# Reading a nanobody interface with a SnoaL-like protein

The target is a SnoaL-like domain-containing protein from Enterovibrio.

Target sequence: MNTAVTEKENRSVVAAYFDALKSSDMTGLALLFDRSALWHQPGRNPFSGDKVGVGRVLAMLSRMQNATNNSYAIKRDGSLMTSGNLVSVPVHTTASSGNLSISMKGTHLFRIDGGYIMEVWLFSEDQKAEDTFWSV

Starting nanobody, numbered sequentially along its chain: DVQLVESGGGLVQPGGSLRLSCAASESVVSTYPMAWYRQGPGEQRELVAVIRRDGSIEYADSVKGRFTISRDNAKNMVYLLMSNLRPEDTAVYYCNRFPFEPWGQGTQVTVSS

In silico complex, binder last:
């Protein structure tokens, strides 16, 4: 276990994830995830629930872009913070759908193993507002 | 830092074959996604093939059925067997430990009639 090197590499994997999102690099996104990665989408809205496997994660992200006319954006809003195989990232999410818009602070938590994203949790500062936005 | 050294390129006739090799300076081939990219004259670098930790493989449509990626975890090597080569396969081929820097210097493949 190379803890210092591993933590630096884990931060690099998460940085690459946000870079791939920014550039709409779906192939690069797919390479970053373990094929069986587990994504925990929070709340009580049509997108909520566990997504098992990279295919379902990418499908969800694509549906979110379609629902928001490609306005769905997640940006890092702070430093990538590591503890072992976990990386925590403050984020700012924005999106528009019809007359509604959302600007929401939150956190993404990633579990990395061997350079692969294995598990992701999302946290929102106001989950009810997010649920309302996604339910239209 | 992990160093990657590509070799095995050269001049080949259309329809011919080449085997490219990638030697990694550290034991990483069994753990990380290992990829081959290529960059043709005046073109952007494009993904050719990737092998994941679990052994699963993906190819670009342009090379599927003609190229084979493989690895030797004990020797920390990645290979690209290129068959039925075409002039449009002419490029510098790079090995990469996705998504990390640094890239290797690459190895030139030239397919000419």
């Amino acid at each position: 276990m190379n803890t210092a090197v591993t933590e630096k590499e884990n931060r690099s994997v998460v940085a690459a994830y946000f870079d791939a999102l920014k550039s709409s690099d779906m192939t690069g996104l797919a390479l970053l995830f373990d094929r069986s990665a587990l994504w925990h989408q929070p709340g009580r809205n049509p997108f909520s629930g566990d997504k098992v496997g990279v295919g379902r994660v990418l499908a969800m992200l694509s549906r979110m872009q379609n629902a928001t006319n490609n306005s769905y954006a997640i940006k890092r809003d702070g430093s990538l913070m590591t503890s072992g195989n976990l990386v925590s990232v403050p984020v700012h999410t924005t999106a528009s759908s019809g007359n509604l818009s959302i600007s929401m602070k939150g956190t993404h938590l990633f579990r990395i193993d061997g350079g692969y994203i294995m598990e992701v949790w999302l946290f929102s500062e106001d989950q009810k507002a997010e649920d309302t936005f996604w339910s239209v | 830092d992990v160093q990657l050294v590509e070799s095995g390129g050269g001049l080949v006739q259309p329809g011919g074959s080449l085997r490219l090799s990638c030697a990694a300076s550290e034991s990483v081939v069994s753990t990380y996604p290992m990829a081959w990219y290529r960059q043709g004259p005046g073109e952007q670098r494009e993904l050719v093939a990737v092998i994941r930790r679990d052994g699963s493989i993906e190819y670009a449509d342009s090379v599927k059925g003609r190229f084979t990626i493989s690895r030797d975890n004990a020797k920390n090597m990645v290979y690209l067997l290129m068959s039925n080569l075409r002039p449009e396969d002419t490029a510098v081929y790079y090995c990469n430990r996705f998504p990390f820097e640094p890239w290797g210097q690459g190895t030139q493949v030239t397919v000419s009639s």

All structures here are models, and every effect on binding is a computed estimate that no experiment has checked.

## The loops facing target Glu9 and Arg35

What happens when R97Y puts a tyrosine in place of an arginine in the nanobody's CDR3? The change is predicted to destabilize the complex severely. In the starting design, binder Arg97 forms a salt bridge with Glu9, on a target helix. Tyrosine has no positive charge to offer that carboxylate, which may explain the loss, although the variant has no reliable pose to inspect. The starting design remains the running best.

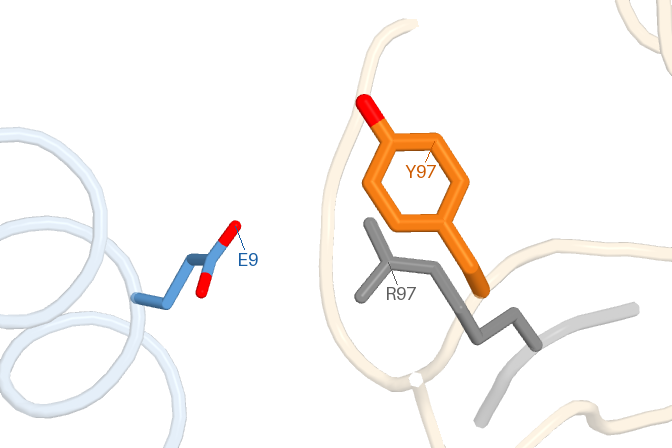
The R97Y change beside target Glu9, with the old side chain in gray, the new one in orange and the target in blue. The close-ups each come from a single predicted structure, whose polar contacts are dashed; some don't hold up in repeat predictions, and the text doesn't count them.

How does CDR2 respond to R52K and D54A together? The pair is strongly disfavored by the calculation and is dropped. Binder Arg52 hydrogen-bonds to the backbone of target Ala30 and Phe33 and lies against target Arg35, with which binder Asp54 forms a salt bridge. Lysine offers fewer hydrogen-bond donors and alanine has no charge, so either could be responsible, and the variant's placement is too uncertain to show what survives.

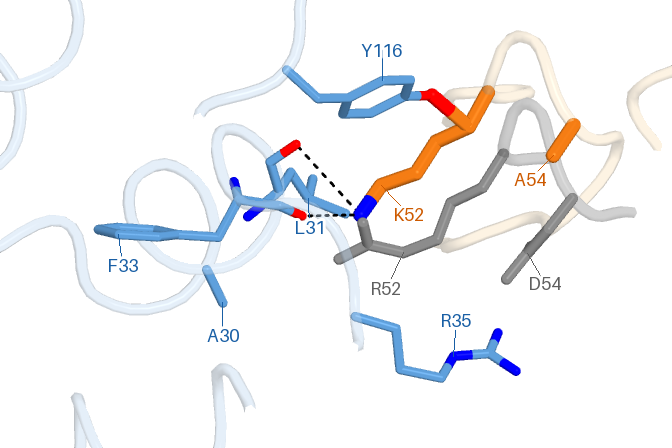
R52K and D54A, shown with target Ala30, Leu31, Phe33, Arg35 and Tyr116.

What about a larger ring in CDR1, Y32W? This variant is expected to be a weaker binder, so tyrosine stays. Binder Tyr32 hydrogen-bonds to target Glu9 and rests against the target loop at Gly114 and Gly115. Tryptophan gives no dependable pose, but it lacks the hydroxyl and probably cannot serve both contacts in the same way.

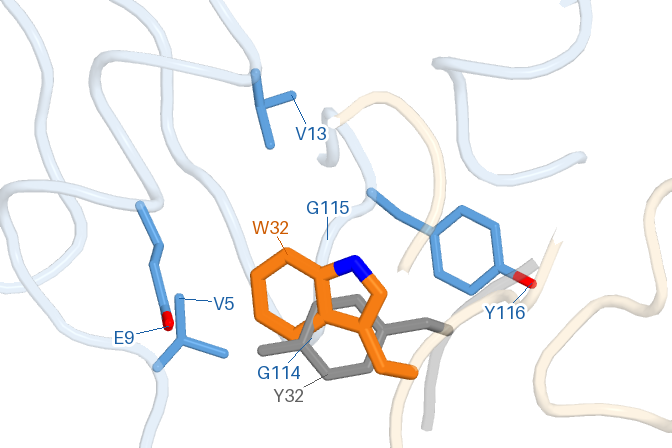
Y32W among target residues including Glu9, Gly114, Gly115 and Tyr116.

Suppose a CDR3 ring becomes a branched chain, as in F98L: what follows? The change is predicted to be very damaging and is not kept. Binder Phe98 covers Gly28, Leu31 and Leu32 on a target helix. Leucine is also hydrophobic, but it may be too small to span this patch, an inference that rests on the old contacts because the variant cannot be placed with confidence.

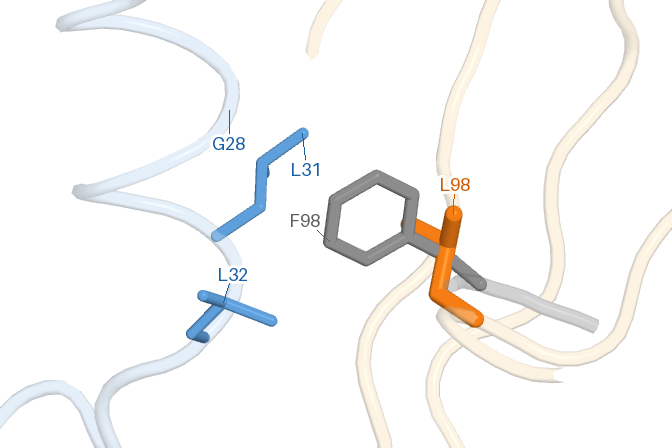
F98L next to target Gly28, Leu31 and Leu32.

And the same exchange two residues along, F100L? It is predicted to be advantageous and becomes the running best. Binder Phe100 touches target Glu9, Ser12 and Val13, whereas Leu100 touches only Glu9. A smaller side chain might sit more easily against this helix, but the contacts alone do not explain the gain.

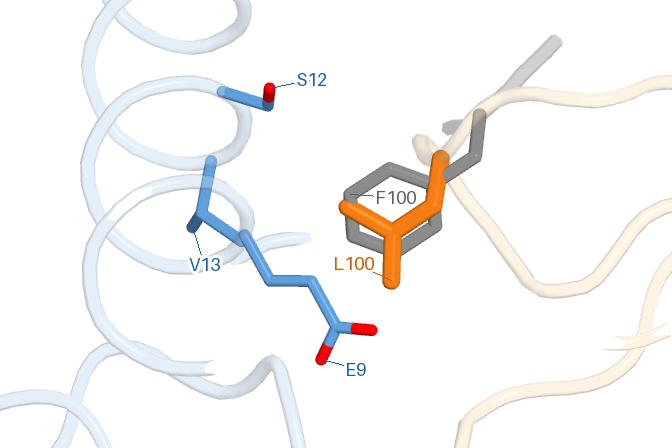
F100L alongside target Glu9, Ser12 and Val13.

## Around target Tyr116, Asp34 and Asp113

With Leu100 carried forward, what do P33G in CDR1 and I57T in CDR2 do? Together they are predicted to destabilize the complex greatly, and both are discarded. Binder Pro33 leans on Tyr116, in a target strand, while binder Ile57 has no consistent contact with the target. Glycine may give up that packing and loosen the loop, or threonine may disturb CDR2 indirectly. With no trustworthy pose, this round cannot separate the two.

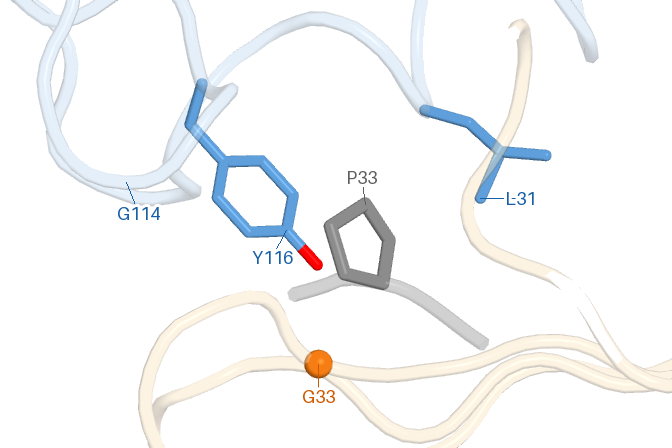
P33G with target Leu31, Gly114 and Tyr116.

What comes of exchanging one positive residue for another in CDR2, R53K? The result is expected to be a much weaker binder. In the running best, binder Arg53 forms salt bridges with both target Asp34 and Asp113, lies against target Tyr116, and hydrogen-bonds to that tyrosine through its own backbone. The lysine variant's pose is unresolved, but since the charge is unchanged, the reach and flat, forked end of arginine seem to matter.

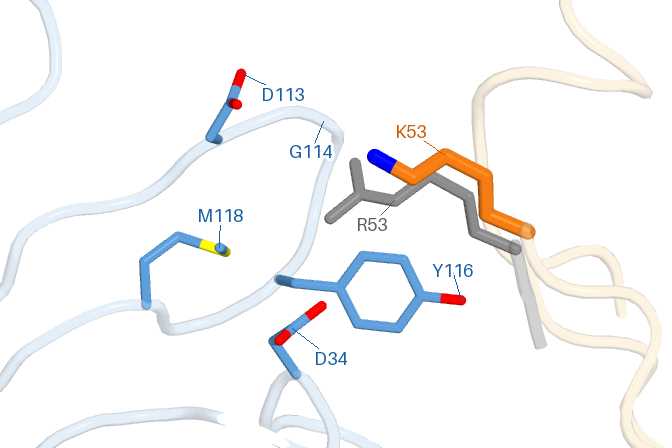
R53K near target Asp34, Asp113 and Tyr116.

How does a short hydrophobic residue fare there, in R53V? The calculation disfavors it heavily. Valine cannot pair with either target aspartate and has less surface to lay against target Tyr116. Those are the likely costs, though no convincing model of this complex emerges.

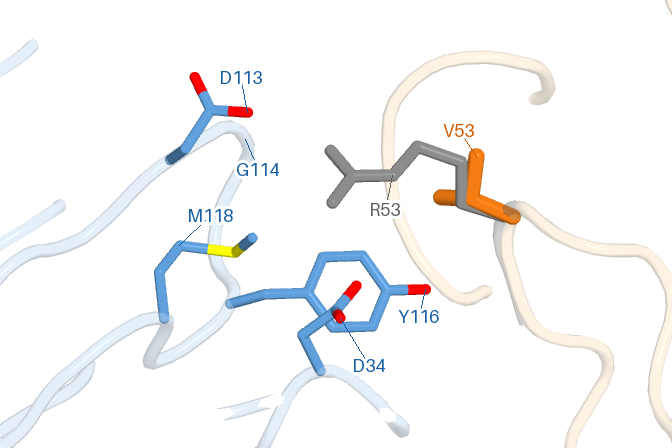
R53V laid onto the earlier design's pose, with target Asp34, Asp113 and Tyr116.

What if two binder arginines turn aromatic at once, through R53W and R97Y? The combination is predicted to be highly damaging. It removes the charges that pair with target Asp34, Asp113 and Glu9, and leaves the binding arrangement uncertain. R97Y already does great harm alone, so this round says little about tryptophan itself. The running best keeps both arginines.

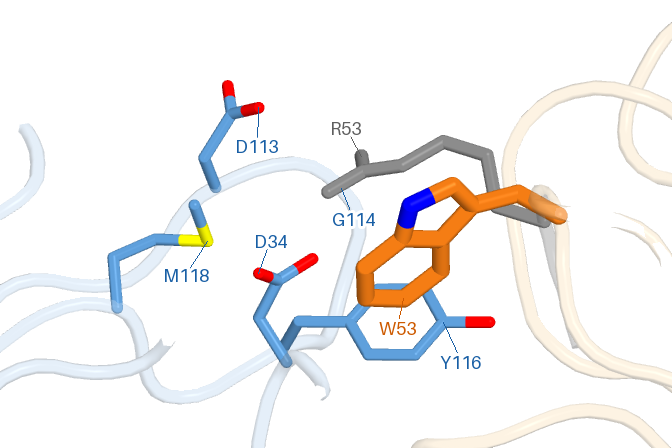
R53W superimposed on the earlier design's pose, beside target Asp34, Asp113 and Tyr116.

Back in CDR1, what is the effect of P33K? It is predicted to be tolerated, about level with the running best, which keeps its proline. Binder Lys33 still lies against target Tyr116 and adds a hydrogen bond to the backbone of target Leu31, while binder Arg52 loses its bond to the backbone of target Phe33. The gain and loss may cancel. Proline itself appears dispensable when another side chain maintains the packing.

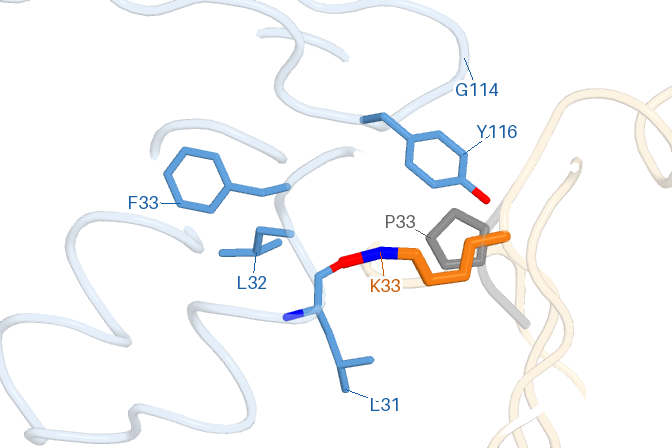
P33K among target Leu31, Leu32, Phe33, Gly114 and Tyr116.

What happens when R53F adds a ring to CDR2 while F98L takes one from CDR3? This design is expected to be a far weaker binder and is set aside. Phenylalanine cannot reproduce the salt bridges to target Asp34 and Asp113, and leucine probably covers target Leu31 and Leu32 less well. The new contacts cannot be read reliably, and because F98L is very costly alone, the share due to R53F is unknown.

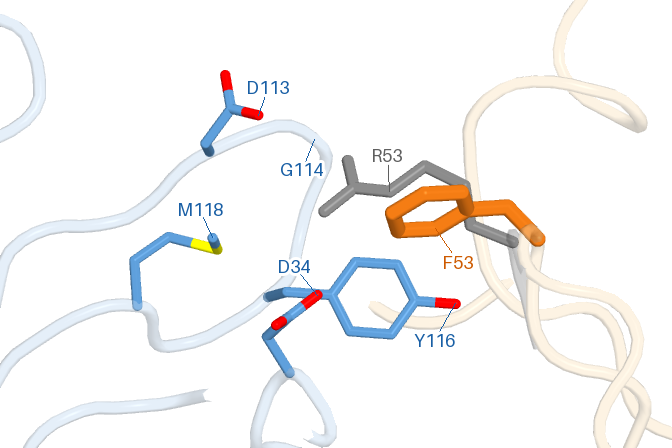
R53F placed on the earlier design's pose, with target Asp34, Asp113 and Tyr116.

## The target's helical surface and the Arg35 loop

How does P99V in CDR3 compare with the running best? It is predicted to stabilize the complex substantially, and joins F100L in a new running best. Binder Val99 meets the same target residues as the proline: Val13, Ala16 and Leu32. Elsewhere, binder Tyr32 now reaches target Met1, and binder Arg52 gains a hydrogen bond to the backbone of target Leu31. The packing of binder Val50 against target Leu31 is lost, as is that of binder Arg52 against target Arg35. Valine may fit the nonpolar patch more closely or let the loop settle differently, but these small shifts do not clearly account for so large a gain.

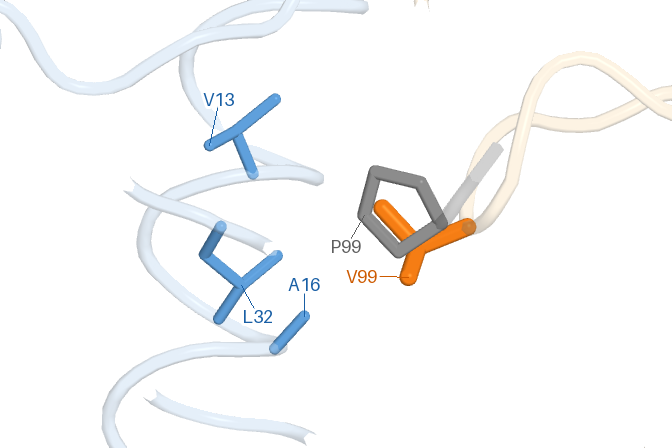
P99V facing target Val13, Ala16 and Leu32.

What does a bulky ring do in place of a CDR2 acid, in D54W? The calculation neither favors nor disfavors it, and it is not adopted. Binder Trp54 gives up the salt bridge with target Arg35 and instead spreads over target Asp34, Arg35 and Tyr116. Binder Val50 regains target Leu31, while binder Arg52 loses its hydrogen bonds to the backbone of target Leu31 and Phe33. Added packing plausibly offsets the lost polar contacts.

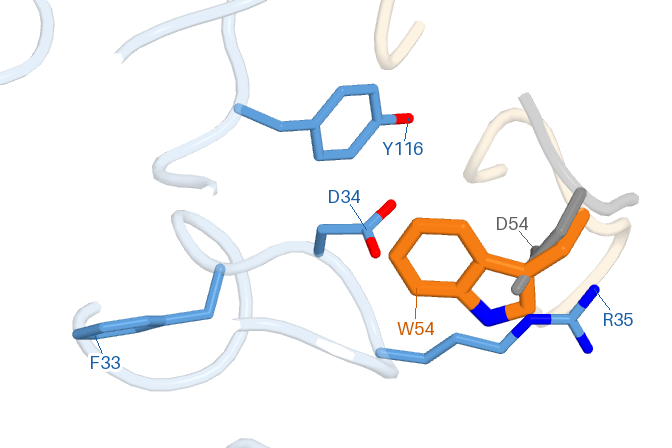
D54W with target Phe33, Asp34, Arg35 and Tyr116.

And if the acid is lengthened instead, by D54E? The complex is predicted to be about as stable as before, so aspartate stays. Binder Glu54 keeps the salt bridge to target Arg35 and also rests against it. This position seems to have room for quite different side chains.

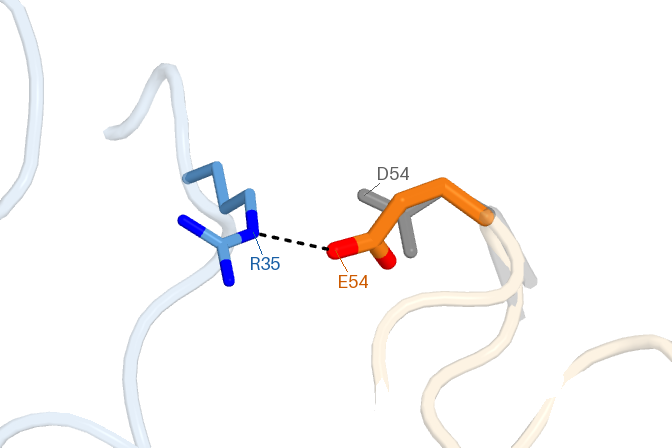
D54E beside target Arg35.

What results from pairing S56D in CDR2 with V99M in CDR3? The pair is predicted to destabilize the complex sharply and is not carried forward. Binder Ser56 only grazes target Arg35, whereas Asp56 presses against it and forms a salt bridge. Binder Met99 keeps contact with target Ala16 and Leu32 but loses target Val13. The longer methionine may fit poorly, although this round alone cannot assign the cause.

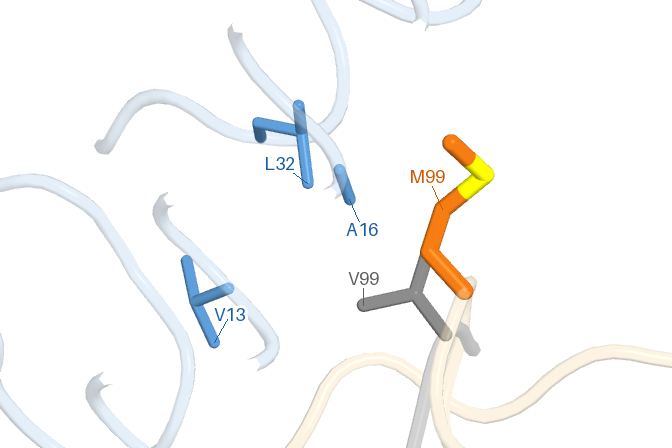
V99M with target Val13, Ala16 and Leu32.

What, then, does S56D do by itself? It is predicted to be tolerated, with no clear gain, and the running best is unchanged. Binder Asp56 again contacts target Arg35 and forms the salt bridge, and binder Val50 touches target Leu31 once more. The charge pair may only repay the cost of shedding water. By comparison, V99M looks like the main source of the previous round's loss.

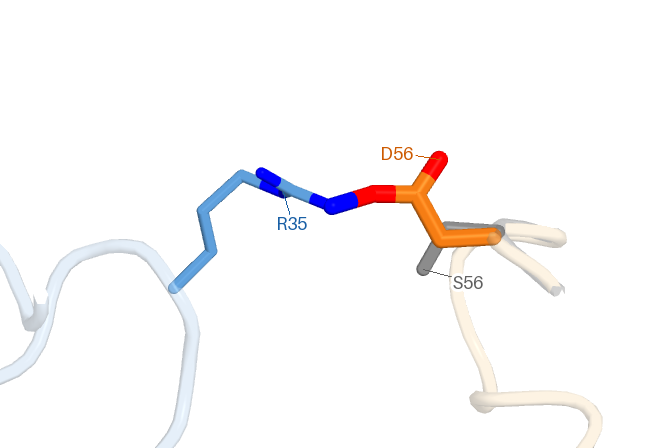
S56D next to target Arg35.

How do S56N and F98Y fare together? They are favored by the calculation and give a new running best. Binder Asn56 makes fuller contact with target Arg35 than serine does. Binder Tyr98 keeps a ring against target Leu31 and Leu32 and adds a hydrogen bond to the backbone of target Gly28. Binder Val50 regains target Leu31, and binder Arg52 trades a hydrogen bond to the backbone of target Leu31 for one to target Ala30, while coming close to the like charge of target Arg35. The new hydroxyl is an appealing explanation, but neither change is tested alone, so the credit belongs to the pair.

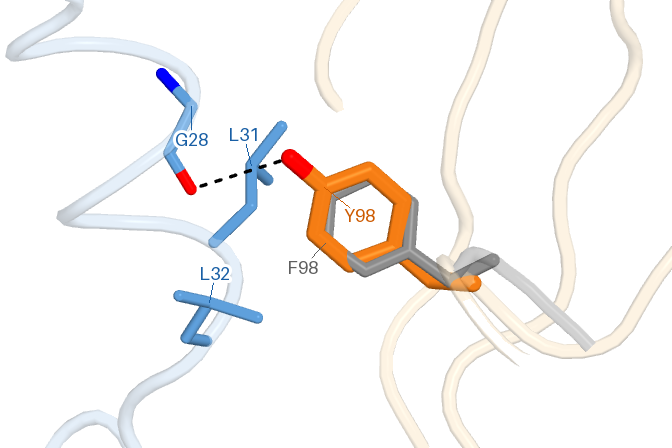
F98Y against target Gly28, Leu31 and Leu32.

## The interface as a whole

The best design overall carries S56N, F98Y, P99V and F100L. Its interface is modeled with confidence, and it is expected to be a much stronger binder than the starting nanobody.

Final sequence: DVQLVESGGGLVQPGGSLRLSCAASESVVSTYPMAWYRQGPGEQRELVAVIRRDGNIEYADSVKGRFTISRDNAKNMVYLLMSNLRPEDTAVYYCNRYVLEPWGQGTQVTVSS

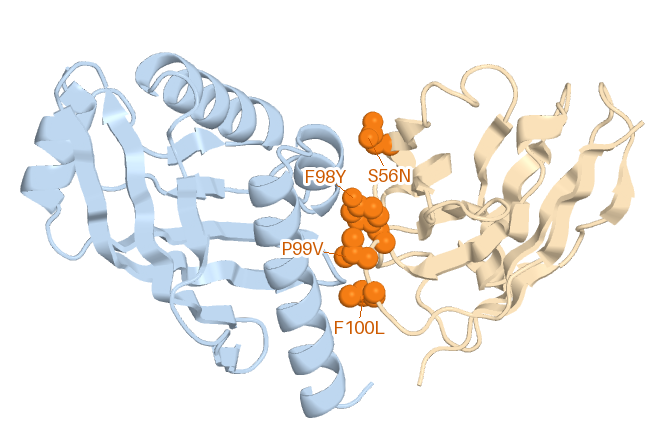
The whole final complex, with the target in pale blue, the binder in pale orange and the side chains that differ from the start as orange spheres.

So what does this target want from a binder? The predictions favor arginines opposite its acidic residues: binder Arg53 at target Asp34 and Asp113, and binder Arg97 at target Glu9, which binder Tyr32 also hydrogen-bonds. Every variant that replaces one of these three is disfavored, even with lysine at position 53.

On the target's helices, the predictions favor closely matched shapes in CDR3. That means an aromatic ring at binder position 98 over target Leu31 and Leu32, a compact valine at 99 near target Ala16 and Leu32, and leucine in preference to phenylalanine at 100. Leucine at 98 and, by inference, methionine at 99 are the choices to avoid.

There is more freedom around target Arg35, where binder position 54 accepts aspartate, glutamate or tryptophan, and 56 accepts serine, aspartate or, alongside binder Tyr98, asparagine. An extra salt bridge there brings no predicted benefit. Binder position 33 can meet target Tyr116 with proline or lysine. Glycine at 33 and lysine at 52 appear only in strongly disfavored pairs, so the cautious reading of the predictions is to keep a packing side chain at 33 and to keep Arg52 for its hydrogen bonding to the target backbone.